Biochemist: The target is bacterial GTP cyclohydrolase I, with this sequence: MSIDENHPEFNLLRWLSSMIPSQEIVGLEKSLSSKPGRITDAYRELFKSYEIENPQKLITVTEDLKGEFYHGLVSGLEIPFLSFCEHHFLPFFGTVDLVYEPGEYIIGIGKLSRLVDYRTKRFNIQERIAEELCSDLMKFALAKGAFARVKAQHLCLCHRGPKKYSSFNTVCYWSGSLLEASKKQEIDLIFRQ

The starting minibinder is: SNAKLMLYYLFAQSFHLAARAERKPATLQLSEKMSLTYRPRDDGKATVTLRDPDGDTYTFIFQ

Modelled complex:
Amino acid sequence: MSIDENHPEFNLLRWLSSMIPSQEIVGLEKSLSSKPGRITDAYRELFKSYEIENPQKLITVTEDLKGEFYHGLVSGLEIPFLSFCEHHFLPFFGTVDLVYEPGEYIIGIGKLSRLVDYRTKRFNIQERIAEELCSDLMKFALAKGAFARVKAQHLCLCHRGPKKYSSFNTVCYWSGSLLEASKKQEIDLIFRQ
Amino acid sequence: SNAKLMLYYLFAQSFHLAARAERKPATLQLSEKMSLTYRPRDDGKATVTLRDPDGDTYTFIFQ
């Protein structure tokens, strides 16, 4: 039997005991004791971005701009994410659409996905995710402008009313060159296709 | 389709322009099932959230 009563997961059981009948807590304790650290290991994967201090290392420029005169918009669409709401410590999940006007370099699609993981595999709020991703593209990829659309369902909102179980929250943020009306129209055309 | 996204943005932008002078939270009920909510932020930005008839929300962050 494990004697590690200071293991963080047992503090979780103590917290839960204020809300869950004692016979259920006994069953959960038995399961937890058979493989100590199981909950911690699962949550470390969900919070993996805290192992990285700075997203700059995730955005390594490995490709020159094709022809050095690329003047279109670059997009990464429907990038999946899961994050944790800092207000209720409940998950929210969905997709991120990123569009940017490149400067000197274009970022590979896999690096966009890693950037999304960095900003979402942590406690966050949906609005901040959109703002941070745009800021990262402009600061570290030297984009002239950036746009983020974060579409998500929040577990805390889905459980608060019968009509909200399938509701989606969408956040949009335009920055830099993409604040111009003609650029917003270009982005709209991307999403219509 | 994302055709309604730009329409909703225009509603939100119009309400932002009307509400930003006072910088107080405000809600405009467009219909029984559709509303706009303005919320100023401490960093000088603001949001307008549109709730549509399906119960979905669309939040636009304004500089």

Where does it sit?

Structural biologist: Along the target's strand from F168 to W174, flanked by E127 and E131, and by R149 and a helix carrying K184, D188 and F191. The binder pairs its fourth strand with that strand and lays its helix alongside. All structures and binding outcomes here are computed, not measured. Each mutant is compared with the template, the best design so far.

Biochemist: The binder's helical A3 has no steady target contact, while its fourth-strand Y58 rests on target T170. Is predicted binding lower or higher after A3E+Y58N?

Structural biologist: Much lower. The mutant cannot be placed reliably, so its contacts are unknown. Losing the ring over T170 may matter, but the mutations are not separated.

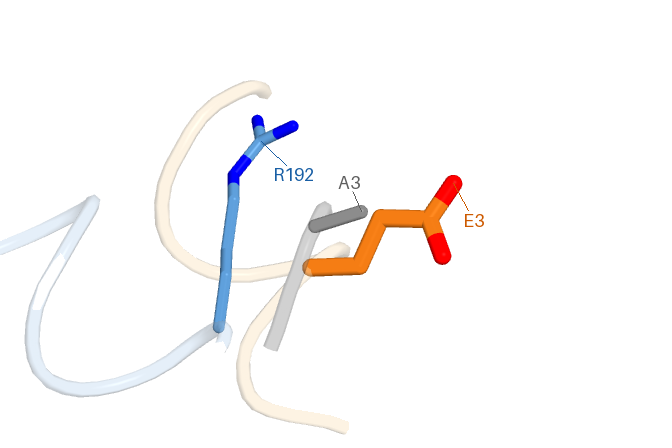
A3E near target R192, overlaid on the template's pose, with the old side chain gray, the new orange and target residues blue. These views use one predicted model apiece and draw its polar contacts as dashes; the text follows the consensus of the predictions, so the two can differ.

Biochemist: Binder T59 pairs with the target's backbone and touches V171; terminal Q63 hydrogen-bonds to target Y173 and touches L179. Which is predicted to bind more tightly, T59V+Q63L or the template?

Structural biologist: The template. V59 keeps the pairing and reaches target E127, but L63 only grazes Y173 and L179. Leucine's side chain cannot hydrogen-bond, which may contribute.

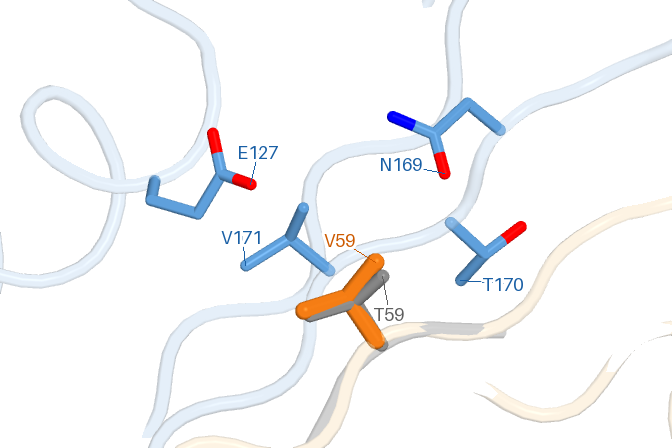
T59V with target E127, N169, T170 and V171.

Biochemist: Neither L10 nor L17, in the binder's helix, steadily touches the target. Would L10Q+L17K bind better or worse?

Structural biologist: Better, by prediction, and it becomes the template. Neither new residue makes lasting contact, though binder D56 now leans on target F168. Polar side chains may suit these positions better if they face solvent.

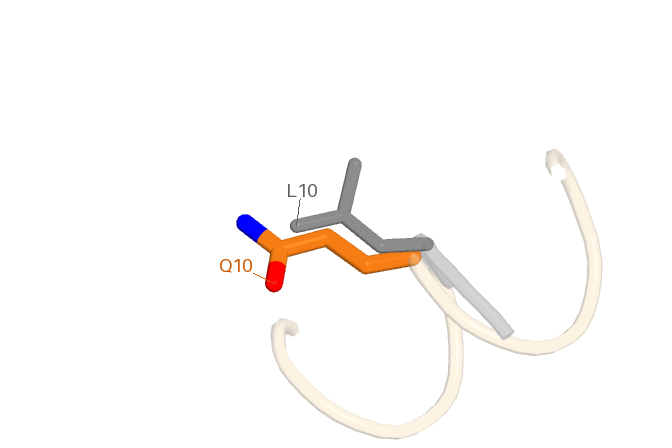
L10Q, with no target residue close enough to draw.

Biochemist: The binder's helical N2 hydrogen-bonds to target R149 and F191's backbone. Its fourth-strand I61 nestles against target E127, E131, V171 and Y173. Explain what N2D+I61V does to binding.

Structural biologist: It impairs predicted binding. D2 forms a salt bridge with R149 but loses F191. V61 retains backbone pairing, yet of those four neighbours keeps only Y173. The new charge pair probably cannot offset the lost packing.

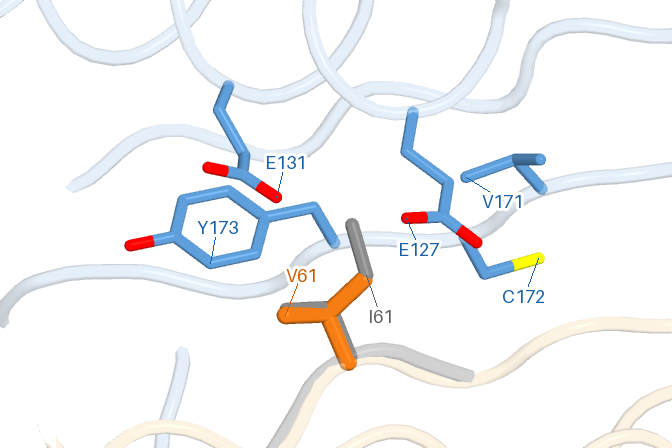
I61V with target E127, E131, V171, C172 and Y173.

Biochemist: The binder's helical Y9 lies against target W174 and K184; its T57 pairs with the target strand and hydrogen-bonds to N169. Does Y9V+T57N bind less or more avidly?

Structural biologist: Less avidly, the predictions say. N57 preserves those bonds, but V9 loses K184, and binder L5 and D56 also lose packing. Valine may be too short to replace the ring.

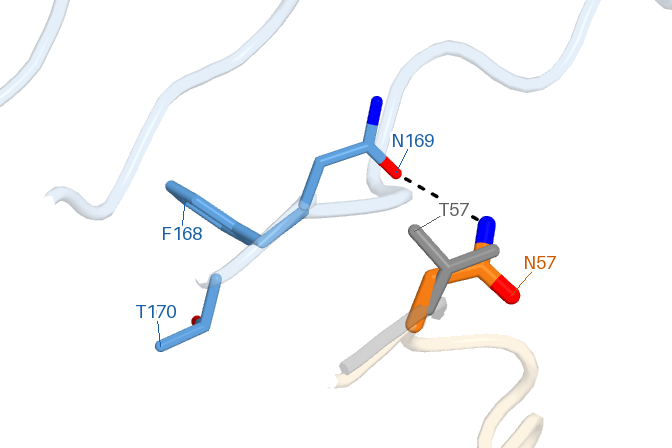
T57N with target F168, N169 and T170.

Biochemist: Binder T47, in strand three, grazes target E127, while F60, in strand four, covers target C172 and W174. Is binding lower or higher after T47I+F60Q?

Structural biologist: Lower, as modelled. I47 still only brushes E127. Q60 keeps W174 but loses C172, as does binder L5. A polar amide probably suits this hydrophobic patch poorly.

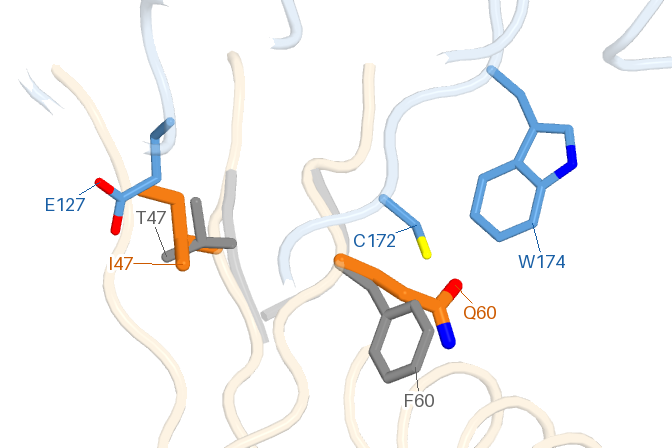
F60Q and T47I with target E127, C172 and W174.

Biochemist: Binder R41, in strand two, forms salt bridges with target E127 and E131; Q63 contacts target Y173 and L179. Compare R41K+Q63N with the template: which binds more tightly?

Structural biologist: Neither; they are predicted to be equivalent, so the template stays. K41 bridges only to E131, and N63 keeps the Y173 hydrogen bond. Retaining the charge and the amide may suffice.

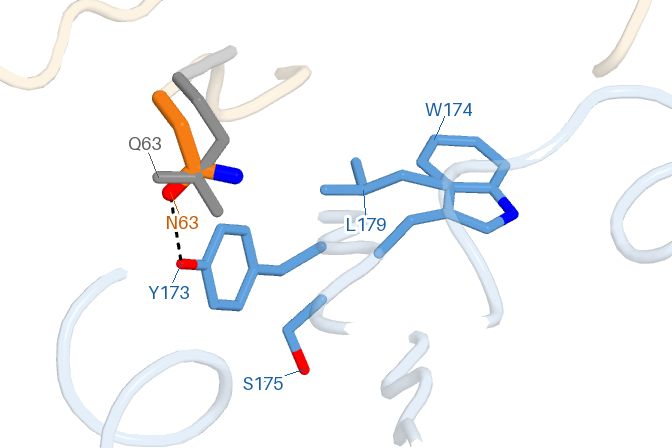
Q63N with target Y173, W174, S175 and L179.

Biochemist: Binder Y58 rests on target T170, and T59 now touches target E127 as well as V171. Would Y58F+T59S bind better or worse?

Structural biologist: About the same in the predictions, so neither mutation is kept. F58 holds T170, suggesting the hydroxyl is dispensable. S59 keeps the pairing and V171 but loses E127, which binder R39 and T47 engage, perhaps compensating.

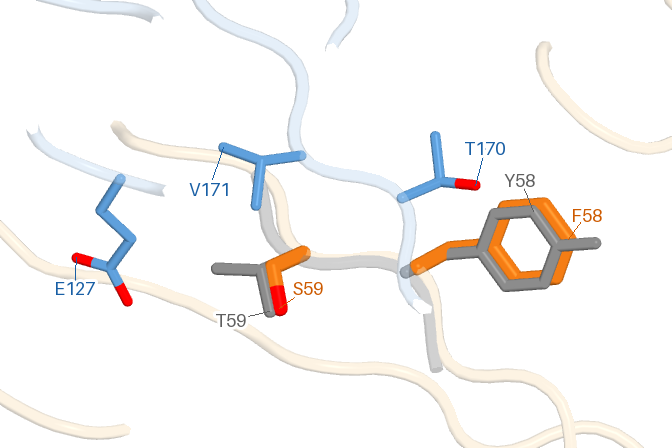
T59S and Y58F with target E127, T170 and V171.

Biochemist: Binder R41 bridges the two target glutamates, and I61 fits against them, V171 and Y173. Tell me whether R41K+I61L binds less or more avidly.

Structural biologist: Far less avidly, by prediction, with no dependable binding arrangement. Since R41K is tolerated alongside Q63N, suspicion falls on I61L. Isoleucine's branching near the backbone favors strands and may fit here as leucine's does not.

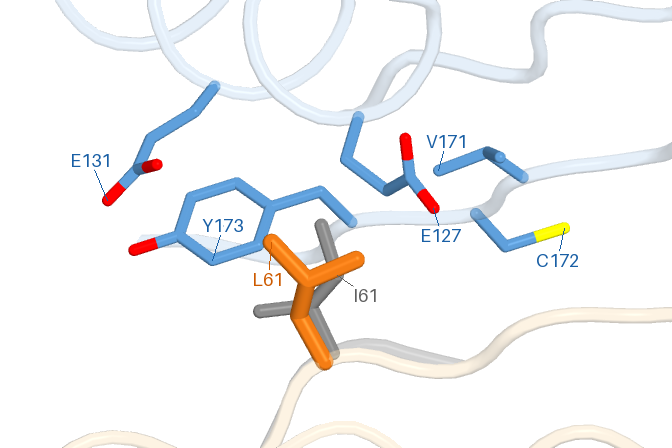
I61L with target E127, E131, V171, C172 and Y173.

Biochemist: Binder E32, in a loop, and D52, in strand three, lack steady target contacts. Is binding lower or higher after E32D+D52E?

Structural biologist: Higher, as computed, making this the template. Both residues keep their charge and still make no lasting contact, so the contacts do not explain the gain.

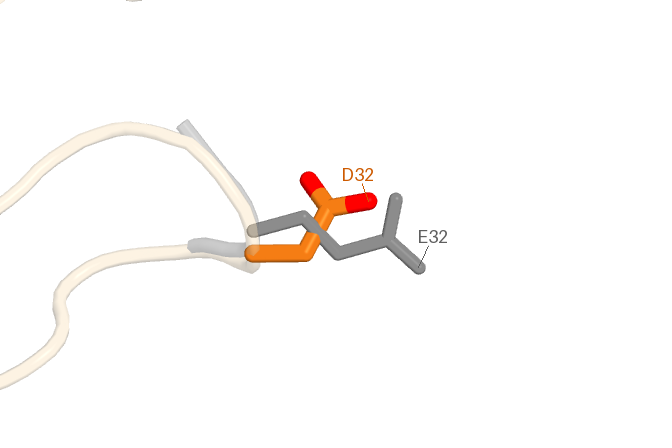
E32D, with no target residue near enough to show.

Biochemist: Binder Y9 lies against target W174 and K184, and Q63 hydrogen-bonds to target Y173. Which binds more tightly, Y9F+Q63N or the template?

Structural biologist: They look equivalent in the predictions, and the template stands. F9 keeps both neighbours and N63 keeps the hydrogen bond. Given the valine mutant, the ring seems to be what matters at position 9.

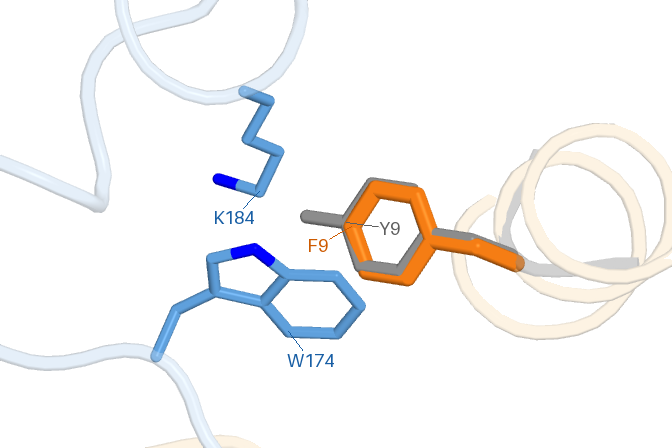
Y9F with target W174 and K184.

Biochemist: The binder's loop residue D54 brushes target S167, and Y58 sits on target T170. Would D54Y+Y58F bind better or worse?

Structural biologist: Neither; expected binding is about the same, and the template is retained. Y54 still only skims S167, and F58 keeps T170. The added ring apparently finds little to grip.

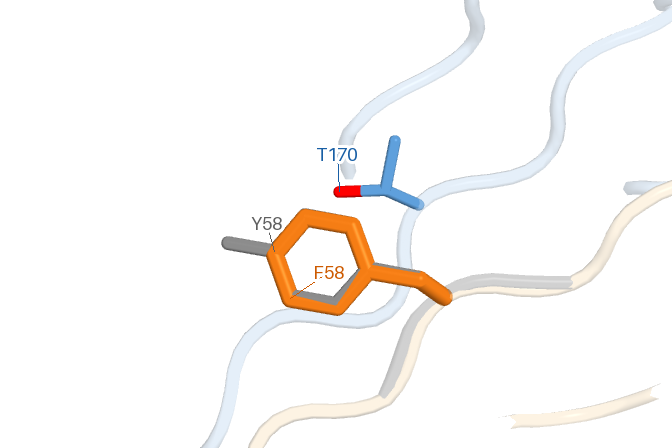
Y58F with target T170.

Biochemist: The binder's helical L5 touches target C172, and F60 covers both C172 and W174. Explain what L5N+F60L does.

Structural biologist: It weakens predicted binding. N5 merely grazes target R149, and L60 keeps only W174. Both leave C172, suggesting that hydrophobic cover there matters, though either mutation could be responsible.

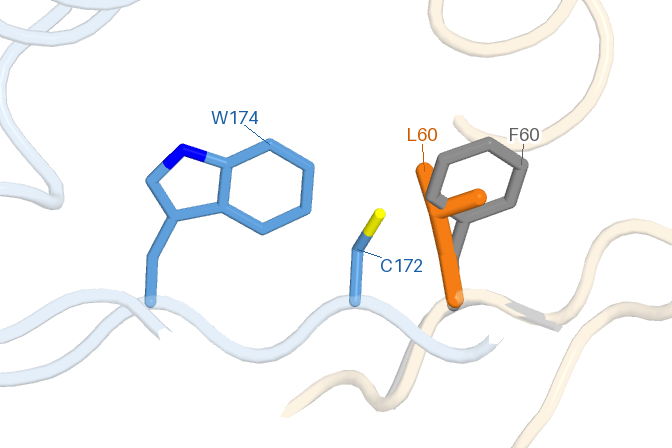
F60L with target C172 and W174.

Biochemist: The binder's rings Y58 and F60 lie over target T170, C172 and W174. Does Y58F+F60K bind less or more avidly?

Structural biologist: Far less avidly, as modelled, and no trustworthy pose emerges. Y58F is tolerated in other mutants, so F60K is the likelier cause: it would put a charge on a hydrophobic patch.

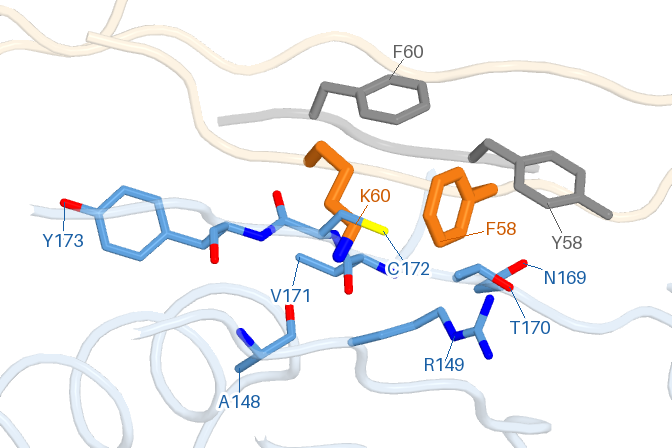
F60K and Y58F overlaid on the template's pose, with target residues including R149, T170 and C172.

Biochemist: Q13, A19 and R20, in the binder's helix, have no stable target contacts. Is binding lower or higher after Q13E+A19K+R20K?

Structural biologist: Much higher, by prediction, and this becomes the template. None of the new residues steadily touches the target, so contacts offer no explanation. Helix stability or longer-range electrostatics might contribute, but no single mutation can take the credit.

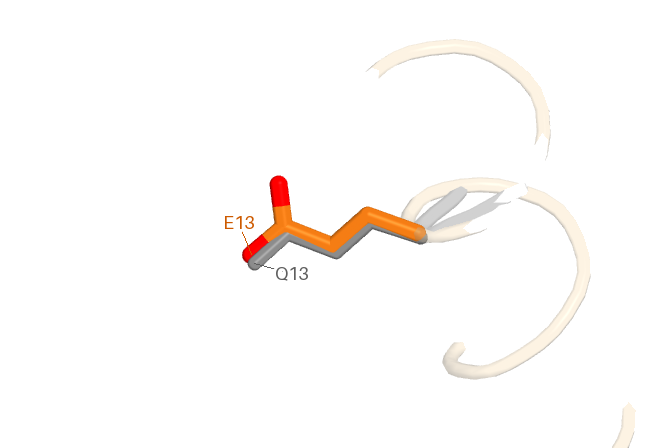
Q13E, with no target residue within drawing range.

Biochemist: Which design is best overall?

Structural biologist: The one carrying L10Q+Q13E+L17K+A19K+R20K+E32D+D52E. It is predicted to bind far better than the start, with a confidently modelled interface: SNAKLMLYYQFAESFHKAKKAERKPATLQLSDKMSLTYRPRDDGKATVTLREPDGDTYTFIFQ

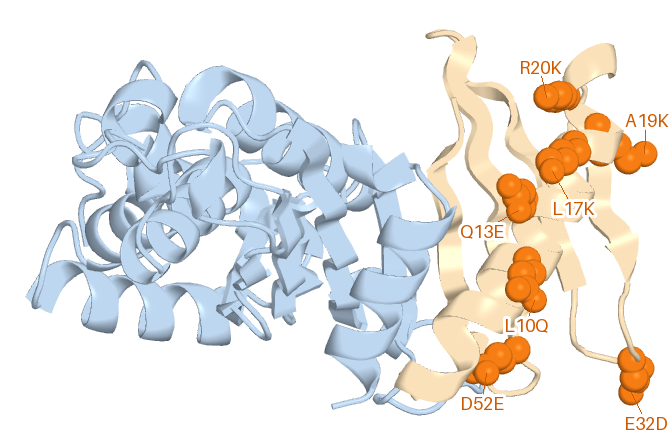
The final complex, with the target pale blue, the binder pale orange and side chains that differ from the start as orange spheres.

Biochemist: What does this target want from a binder?

Structural biologist: The predictions favor a strand whose positions 57, 59 and 61 pair with the backbone of target F168, T170 and C172. Along it, they favor a ring at 58 over T170, phenylalanine at 60 over C172 and W174, and isoleucine at 61 against V171 and Y173.

In the binder's helix, the favored design keeps N2 bonded to target R149, a hydrophobic L5, and a ring at 9 against target W174 and K184. Binder R39, R41 and K45 supply positive charge for target E127 and E131.

Although mutations always come in combination, the predictions argue against replacing the rings with smaller or polar side chains, reshaping I61, or giving up the amide at 63. Every predicted gain comes from polar or charged replacements at positions without steady target contact, which favors preserving the interface and tuning the rest of the binder.